Reading a nanobody against a HicA toxin, one mutation at a time

How does a small binder hold a surface that is greasy on one side and polar on the other? That is the problem posed by this face of the target, the HicA family toxin of a type II toxin-antitoxin system from Burkholderia cepacia. HicA toxins are small proteins that cut RNA. One part of the site is a helix offering Ala32 and Leu33, with His5 and Leu9 from a neighbouring helix. The other part is made of loops around Asn50 and around Gly81 to Lys83, where much of what is on offer is exposed backbone. A binder therefore needs oily side chains for the first part and hydrogen-bonding groups for the second, all in one pose.

What is being compared here? The binder is a nanobody, and each round tries one or more mutations on the parent sequence, meaning the best design so far. Structures and outcomes alike are computed: a structure prediction model's interface score, not a laboratory assay, decides whether a mutation counts as a gain or a loss. Residue numbers simply run along each chain as shown, not by an antibody numbering scheme.

Target sequence: MKTKHARTLSAIYTKPTLGGIVFADIEALVVALGGSIHEGAGSRIAFELNGTRRYLHRPHPGKEAKRYQVEDVRDWFNEMGIKP

Starting nanobody sequence: QVQLVESGGGSVQAGGSLRLSCAASGTISSFFLVGWFRQAPGKEREGVAALIIGIEIGYYADSVKGRFTVSLDNAKNTVYLQMNSLKPEDTALYYCAATKKKPSHYLRPSNYDYWGQGTQVTVSA

The predicted pose of the binder on its target:
Amino acid sequence: MKTKHARTLSAIYTKPTLGGIVFADIEALVVALGGSIHEGAGSRIAFELNGTRRYLHRPHPGKEAKRYQVEDVRDWFNEMGIKP
Amino acid sequence: QVQLVESGGGSVQAGGSLRLSCAASGTISSFFLVGWFRQAPGKEREGVAALIIGIEIGYYADSVKGRFTVSLDNAKNTVYLQMNSLKPEDTALYYCAATKKKPSHYLRPSNYDYWGQGTQVTVSA
């Protein structure tokens, strides 16, 4: 049985891009991969993993990632070599 | 304490496949990361692929993306490297390595604490 993190990664790679992925689940996946979450001003955050960073805003209102954010994270993971 | 033993190396023609095994004497689930490295004669050891054990997600060097796959058989305490579409430039001594710590980068040899002795892979044109 796949873990929740493995399901989140699969969901990030689903095309067409899903609109229902909870942003906090993406954060948890980054931490499970050995990365860090860095808080900035307001809704700003940075994900750090394998010596690279990606800058995002937590969704407001709501808790679901915008489709463009999912695509950005997907592109970042693909560039690094992290695949489902 | 913990010993890692690679097996499954050999000689194949270009385009062929091999599966390497990394068997751990201790509990493999105690590691955060198991990585595969290779070293060709006269070259530095380079990272090939790694598996984050707890979530079974793989990470791959650009040179092997789409050709190599890492996986875990937790019951057999073994990590596998499936190597497909092999090329002569894949010829090297292949090592598995492991760490219990979250590394700054998955494919840097200095981030790994436990090493196997290696298994030879030779790919002829």

How does the starting nanobody meet the site? In the second binding loop, CDR2, the binder's Ile55 and Ile57 cover the oily helices, while Tyr59 reaches the loop at Met80 to Ile82. In the third, CDR3, Lys102 lies against the target's Gly34, His105 rests on Asn50, and the side chain of Tyr106 hydrogen-bonds to the backbone of Leu33. Lys65, in the framework, bonds to the backbone of Asn78.

What happens when the CDR3 histidine at position 105 becomes phenylalanine, p.His105Phe? It is predicted to strengthen binding by a large margin, and it joins the parent sequence. His105 rested on the target's Asn50; Phe105 covers both Asn50 and Gly51. Elsewhere the binder's Phe32 now meets Leu33 and Lys102 bonds to the backbone of Val31, although Lys65 gives up its bond to Asn78. A likely reason is that the less polar ring gains more from being buried against the loop.

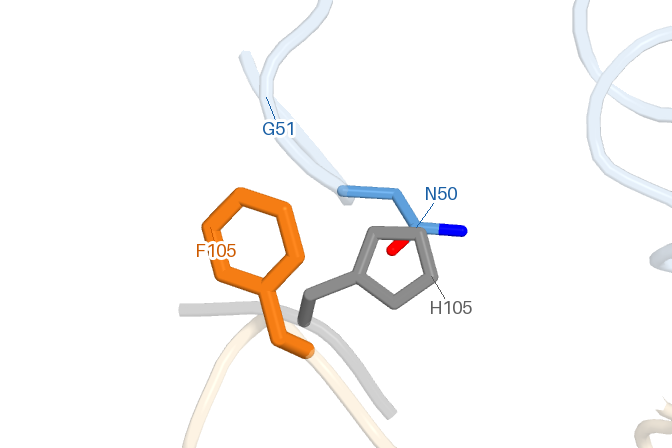
Close-up of p.His105Phe, with the old side chain in gray, the new one in orange and the target's Asn50 and Gly51 in blue. Each close-up shows one of several predicted models, with close polar atoms joined by dashes; a bond that most other predictions lack is treated as absent in the text.

What if position 105 returns to histidine while the CDR2 glycine at 54 becomes aspartate, p.Phe105His with p.Gly54Asp? The pair is expected to hurt, and the parent sequence stays as it was. His105 keeps only a slight contact with Asn50 and loses Gly51, while residue 54 merely grazes the target's Thr3 before and after. The weaker cover from the more polar ring probably contributes, but the share due to Asp54 cannot be read from this pair.

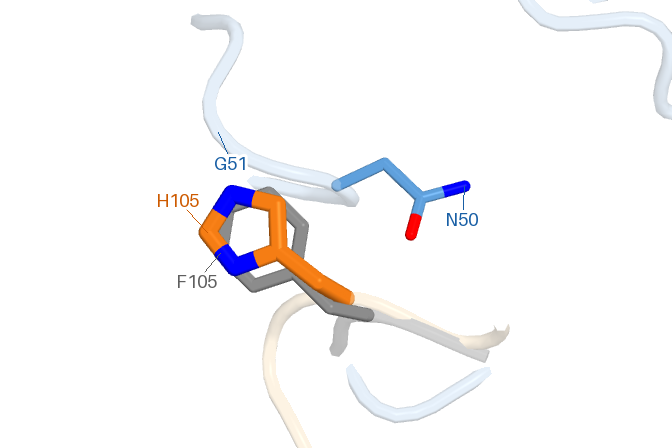
Close-up of p.Phe105His, with the target's Asn50 and Gly51.

How does the site take a tyrosine in CDR2 and a leucine in CDR3, p.Ile55Tyr with p.Pro103Leu? This is a large predicted loss, and the pair is dropped. In the parent sequence Ile55 nestles against His5, Ala6, Ala32 and Leu33, while Pro103 only brushes Leu33 and Gly34. With both changes the model finds no placement it trusts, so there are no new contacts to compare. Tyrosine's bulk may suit this patch poorly, though the two mutations are not separated.

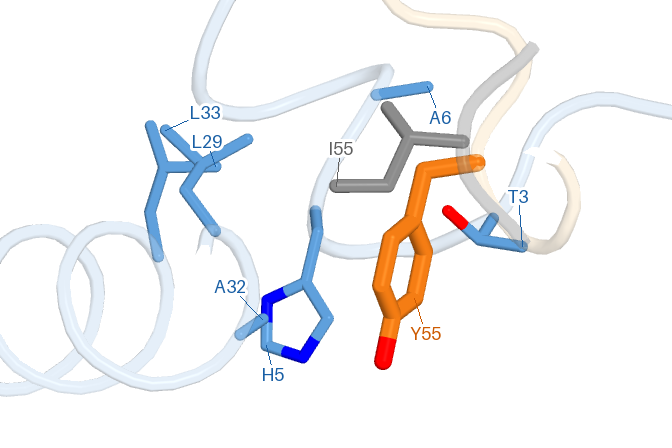
Close-up of p.Ile55Tyr, with target residues including His5, Ala6, Ala32 and Leu33.

What do two small polar residues do, one in CDR1 and one in CDR3, as p.Phe32Asn with p.Ser104Asp? The double mutant ranks far lower than the parent sequence, which is kept. Phe32 had been packed on the target's Leu33, and Ser104 had touched Leu49 while sharing a backbone-to-backbone hydrogen bond with Asn50. The predicted complex is now too uncertain to interpret. Swapping an oily ring for a polar amide beside Leu33 is a plausible cost, but Asp104 may matter as much.

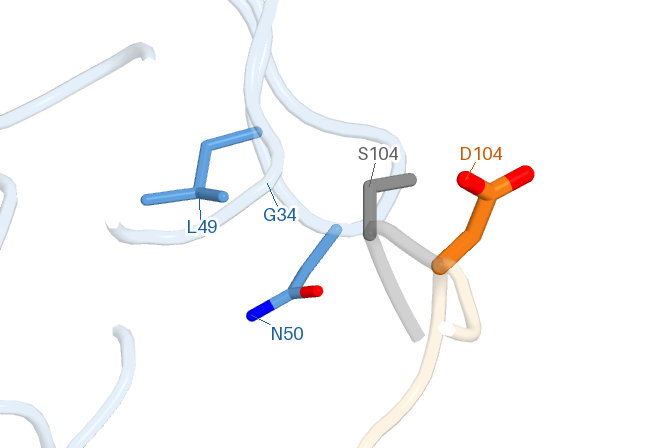
Close-up of p.Ser104Asp, with the target's Gly34, Leu49 and Asn50.

And aspartate at position 54 by itself, p.Gly54Asp? Alone, it is still predicted to weaken binding, so glycine stays. Its own faint contact with Thr3 does not change. The differences lie elsewhere: Lys102 loses its hydrogen bond to the backbone of Val31 and its packing on Gly34, and Ile55 leaves His5, while Tyr106 picks up Leu49. The lost lysine contacts may account for the drop, but how a charge at 54 would cause them is not visible.

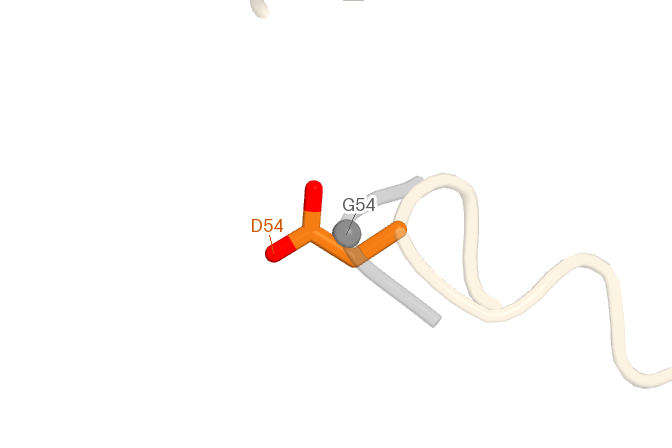
Close-up of p.Gly54Asp, where no target residue is close enough to be drawn.

What about four changes spread over all three loops: p.Phe32Tyr, p.Ile52Val, p.Phe105His and p.Tyr106Leu? Together they are expected to hurt badly, and none is carried forward. Before the change, Phe32 packs on Leu33, Ile52 lightly touches it, Phe105 covers Asn50 and Gly51, and the side chain of Tyr106 bonds to the backbone of Leu33. Afterwards the model cannot settle the pose. Leucine has no group able to replace that tyrosine hydrogen bond, which may be part of the trouble, but four mutations at once leave the blame shared.

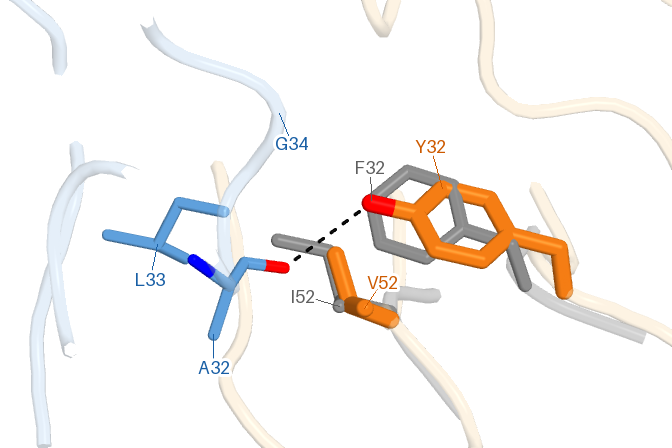
Close-up of p.Phe32Tyr and p.Ile52Val, with the target's Ala32, Leu33 and Gly34.

Would gentler substitutions at 32 and 104 behave differently, as p.Phe32Tyr with p.Ser104Thr? The answer is another large predicted loss, and the parent sequence is unchanged. Each swap is chemically modest: tyrosine adds a hydroxyl to the ring that sits on Leu33, and threonine adds a methyl to the serine beside Leu49 and Asn50. Yet confidence in the pose disappears. The contacts do not show which change is responsible, or why.

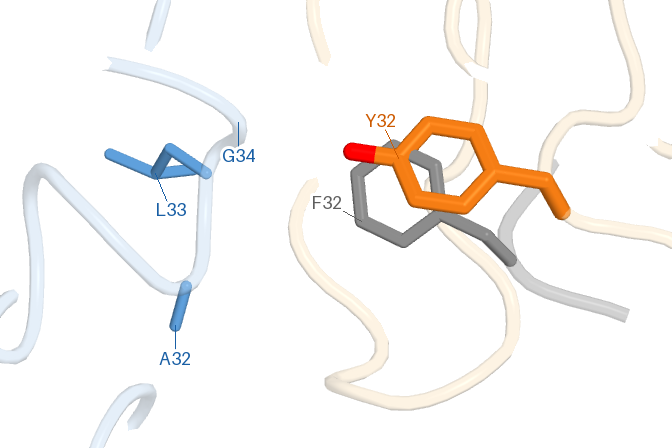
Close-up of p.Phe32Tyr, with the target's Ala32, Leu33 and Gly34.

How do four new side chains fare in the two main contact loops: p.Ile55Phe and p.Ile57Pro in CDR2, p.Phe105Met and p.Tyr106Lys in CDR3? The combination ranks far below the parent sequence and is set aside. It replaces Ile55 on the His5 and Ala32 patch, Ile57 on Leu9, Phe105 on the Asn50 loop and Tyr106 at Leu33, all at once. No dependable complex comes out. Replacing so many established contacts together may be reason enough, and no single mutation can be singled out.

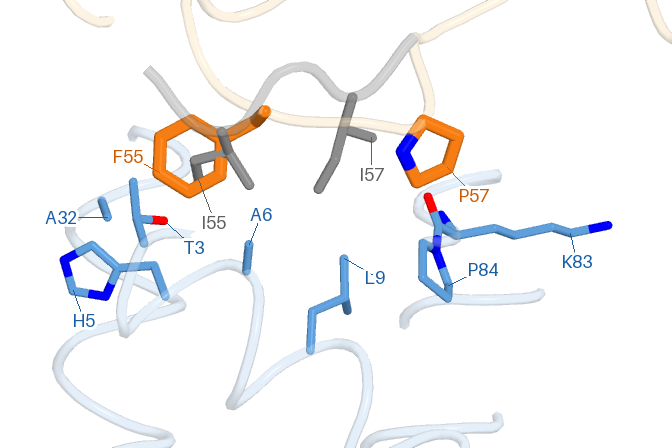
Close-up of p.Ile55Phe and p.Ile57Pro, laid onto the earlier design's pose, with target residues including His5, Ala6, Leu9 and Ala32.

Can a larger ring at 105 work alongside three other changes, p.Phe105Trp with p.Phe32Tyr, p.Pro103Thr and p.Tyr106Leu? The set is predicted to weaken binding severely, and Phe105 remains. Tryptophan is aromatic like phenylalanine but bulkier, so it might have covered Asn50 and Gly51; with no reliable pose, that cannot be checked. Leucine at 106 again lacks the means to bond to the backbone of Leu33, a possible contributor among four.

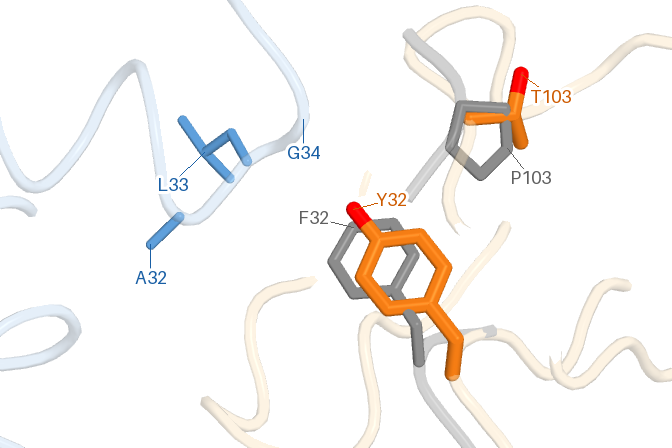
Close-up of p.Phe32Tyr and p.Pro103Thr, with the target's Ala32, Leu33 and Gly34.

What if the two contact tyrosines become other aromatics, p.Tyr59Trp and p.Tyr106Phe, together with p.Gly54Ser and p.Pro103Ala? This round brings a steep predicted loss, and the parent sequence holds. Tyr59 had bonded to Asn50 and to the backbone of Met80, and Tyr106 to the backbone of Leu33. Both replacements keep a ring but lose the tyrosine hydroxyl, which may cost some of those bonds. That stays an inference, because the modelled pose is not trustworthy and two further mutations came along.

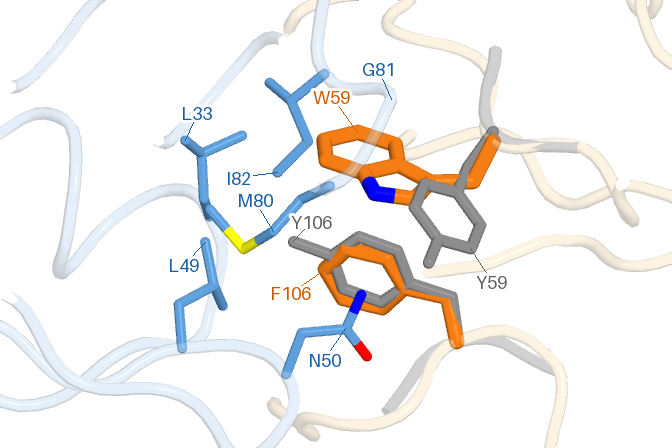
Close-up of p.Tyr59Trp and p.Tyr106Phe, laid onto the earlier design's pose, with target residues including Leu33, Asn50, Met80 and Gly81.

What does a single hydroxymethyl group do in CDR2, as p.Gly58Ser? It is expected to hurt, and glycine is retained. Residue 58 grazes the target's Gly81 in both versions, and Tyr106 even gains contact with Leu49 and Asn50. Nothing in these contacts explains the lower rank.

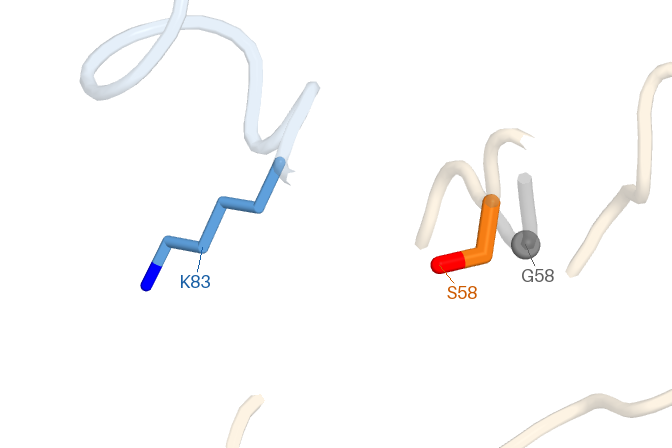
Close-up of p.Gly58Ser, with the target's Lys83.

How about a long, positively charged side chain in CDR2 and an amide in CDR3, p.Gly54Arg with p.Ser104Asn? The pair ranks much lower, so neither is kept. Arg54 adds only a slight touch on Ala32. Asn104 drops both the packing on Leu49 and the backbone-to-backbone bond with Asn50 that Ser104 had made, and Phe32 and Lys102 lose their holds on Leu33 and Val31. New backbone bonds to Gly81 and Lys83 evidently do not compensate. Asparagine's larger size may disturb this tight spot, but Arg54 could share the blame.

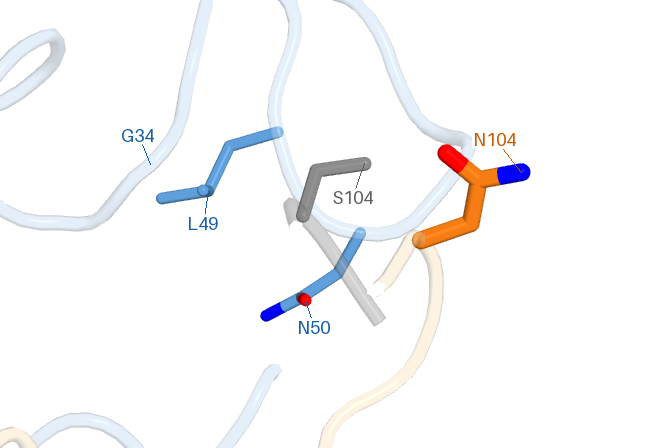
Close-up of p.Ser104Asn, with the target's Gly34, Leu49 and Asn50.

What follows from p.Ile52Met and p.Tyr59Phe, both in CDR2? A large predicted loss follows, and the parent sequence stands. Met52 does pack on Leu33, which Ile52 only brushed. Phe59, however, has no hydroxyl, and the bonds Tyr59 made to Asn50 and to the backbone of Met80 are gone. The whole pose shifts as well, taking Phe32 off Leu33. The missing hydroxyl is a reasonable suspect, although Met52 is not cleared.

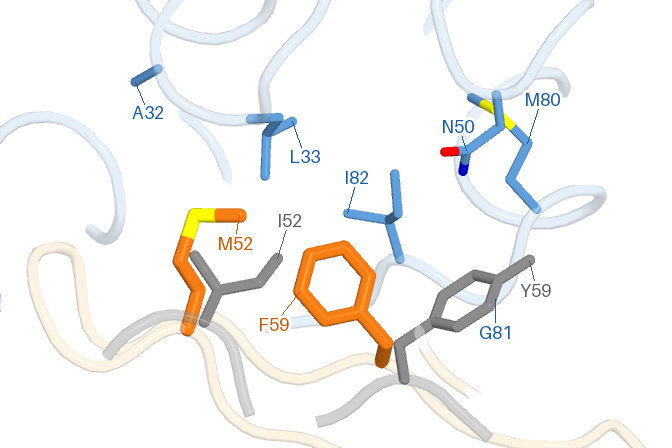
Close-up of p.Tyr59Phe and p.Ile52Met, with target residues including Leu33, Asn50, Met80 and Gly81.

Now take position 52 to an aromatic ring and 55 to a close relative of isoleucine, p.Ile52Phe with p.Ile55Leu: what then? The pair is predicted to strengthen binding, and both become part of the parent sequence. Phe52 packs on Leu33, and Leu55 stays on His5, Ala32 and Leu33 while giving up Ala6. Ile57 takes up Ala6 and Leu33 instead. Ser104 loses its backbone bond to Asn50, so the gain is not free of cost. Phenylalanine's larger oily surface beside Leu33 probably helps, but the two mutations are not tested apart.

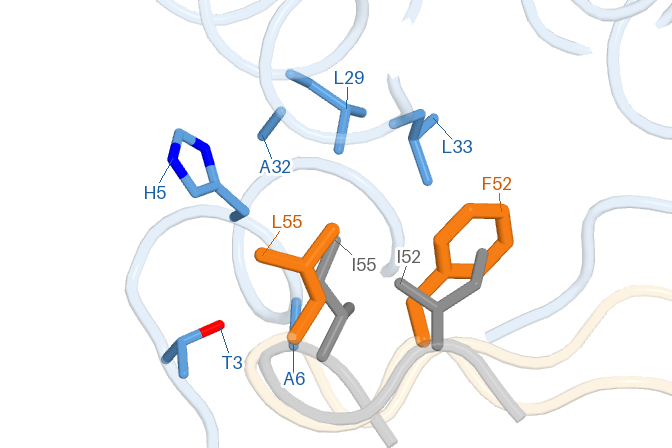
Close-up of p.Ile55Leu and p.Ile52Phe, with target residues including His5, Ala6, Ala32 and Leu33.

Can histidine stand in for tyrosine at position 59, p.Tyr59His? On its own it ranks lower, and Tyr59 stays for now. His59 still bonds to the backbone of Met80, but the bond to Asn50 and the packing on Gly81 are lost. Lys65 also lets go of the backbone of Glu79. The smaller ring probably covers less of this loop.

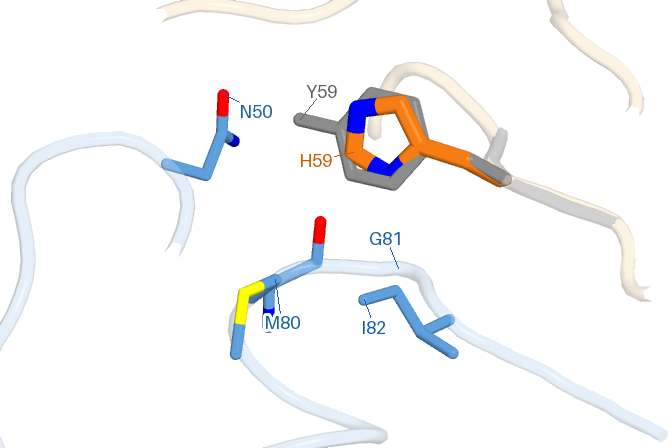
Close-up of p.Tyr59His, with the target's Asn50, Met80, Gly81 and Ile82.

What if that same p.Tyr59His arrives with p.Gly54Ala and p.Gly58Ser in CDR2 and p.Tyr106His in CDR3? The four together give a large predicted gain, and all enter the parent sequence. His106 keeps the side-chain bond to the backbone of Leu33 and its own backbone bond to Asn50, then adds another hydrogen bond to Asn50 and packing on Leu33 and Leu49. Ser104 regains its backbone bond to Asn50. The new contacts of His106, a ring that can also hydrogen-bond, are the likeliest source of the gain. Still, p.Tyr106His is never tried alone, and p.Tyr59His and p.Gly58Ser each ranked lower alone in earlier parents.

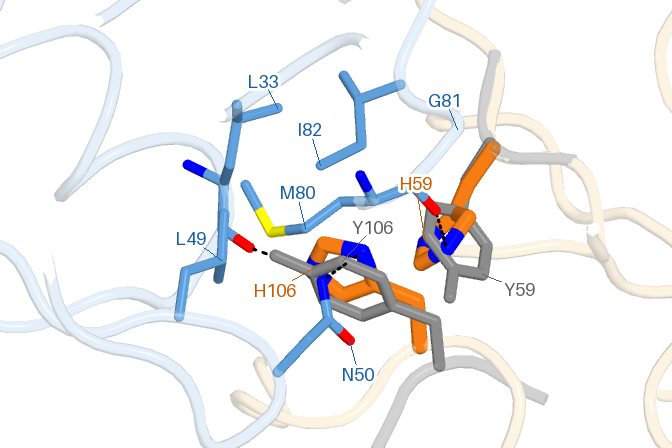
Close-up of p.Tyr106His and p.Tyr59His, with target residues including Leu33, Leu49, Asn50 and Met80.

Does it matter whether position 55 carries leucine or methionine, p.Leu55Met? The predictions put the two level, and leucine is kept. Met55 holds His5 and Ala32 as Leu55 does and adds Leu33, while Ile57 loses Ala6. Two flexible, oily side chains of similar size seem to serve this patch about equally well.

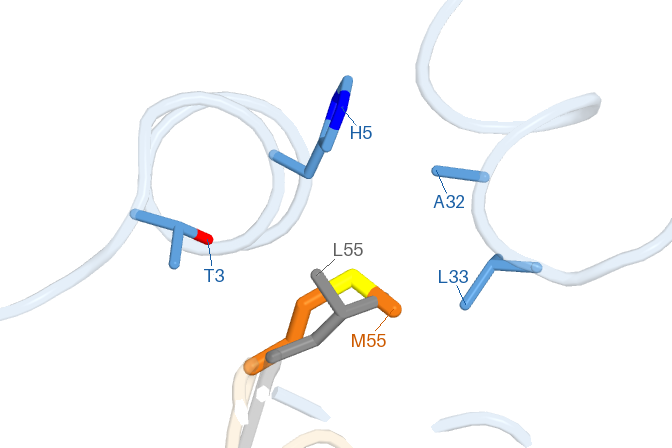
Close-up of p.Leu55Met, with the target's Thr3, His5, Ala32 and Leu33.

Which sequence, then, ranks highest overall? It is the one that carries p.His105Phe, p.Ile52Phe, p.Ile55Leu, p.Gly54Ala, p.Gly58Ser, p.Tyr59His and p.Tyr106His. Its predicted advantage over the starting nanobody is large, and its modelled interface is confident.

Best-ranked nanobody sequence: QVQLVESGGGSVQAGGSLRLSCAASGTISSFFLVGWFRQAPGKEREGVAALFIALEISHYADSVKGRFTVSLDNAKNTVYLQMNSLKPEDTALYYCAATKKKPSFHLRPSNYDYWGQGTQVTVSA

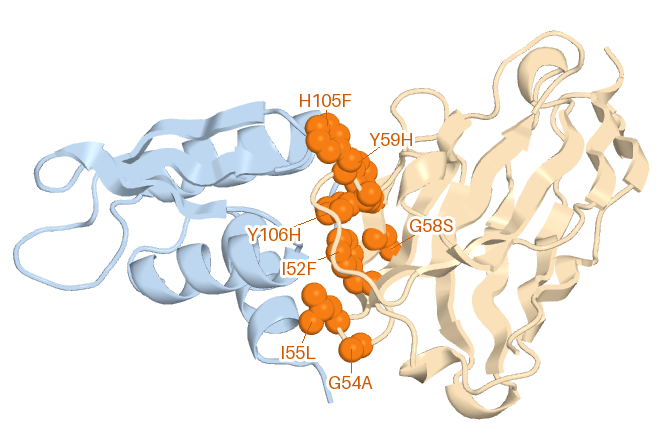
The whole final complex, with the target in pale blue, the binder in pale orange and the side chains that differ from the start as orange spheres.

What does this target want from a binder? Around Leu33 and Ala32 the predictions favor oily side chains: phenylalanine at 32 and 52, a medium-sized aliphatic at 55, where leucine and methionine rank level, and isoleucine at 57. Tyrosine or phenylalanine at 55, and asparagine or tyrosine at 32, appear only in combinations that fall far behind, so caution there is sensible but not proven.

And around the polar loops? Phenylalanine at 105 is the best-supported single choice, covering Asn50 and Gly51. Position 106 favors a ring that can also hydrogen-bond; histidine sits in the best design, while the sets with leucine, phenylalanine or lysine there all fail. Position 59 seems to need a side chain that can bond to the backbone of Met80, and whether tyrosine or histidine is better appears to depend on its neighbours. Serine at 104 is worth keeping, since every set that changes it ranks far lower. Lys65 and Lys102 reach target backbone in the final model, but neither was varied.

What is best avoided? Aspartate at 54 is the clearest case, having ranked lower even alone. Serine at 58 lost alone yet belongs to the winning combination, a reminder that a mutation's predicted value depends on the sequence around it.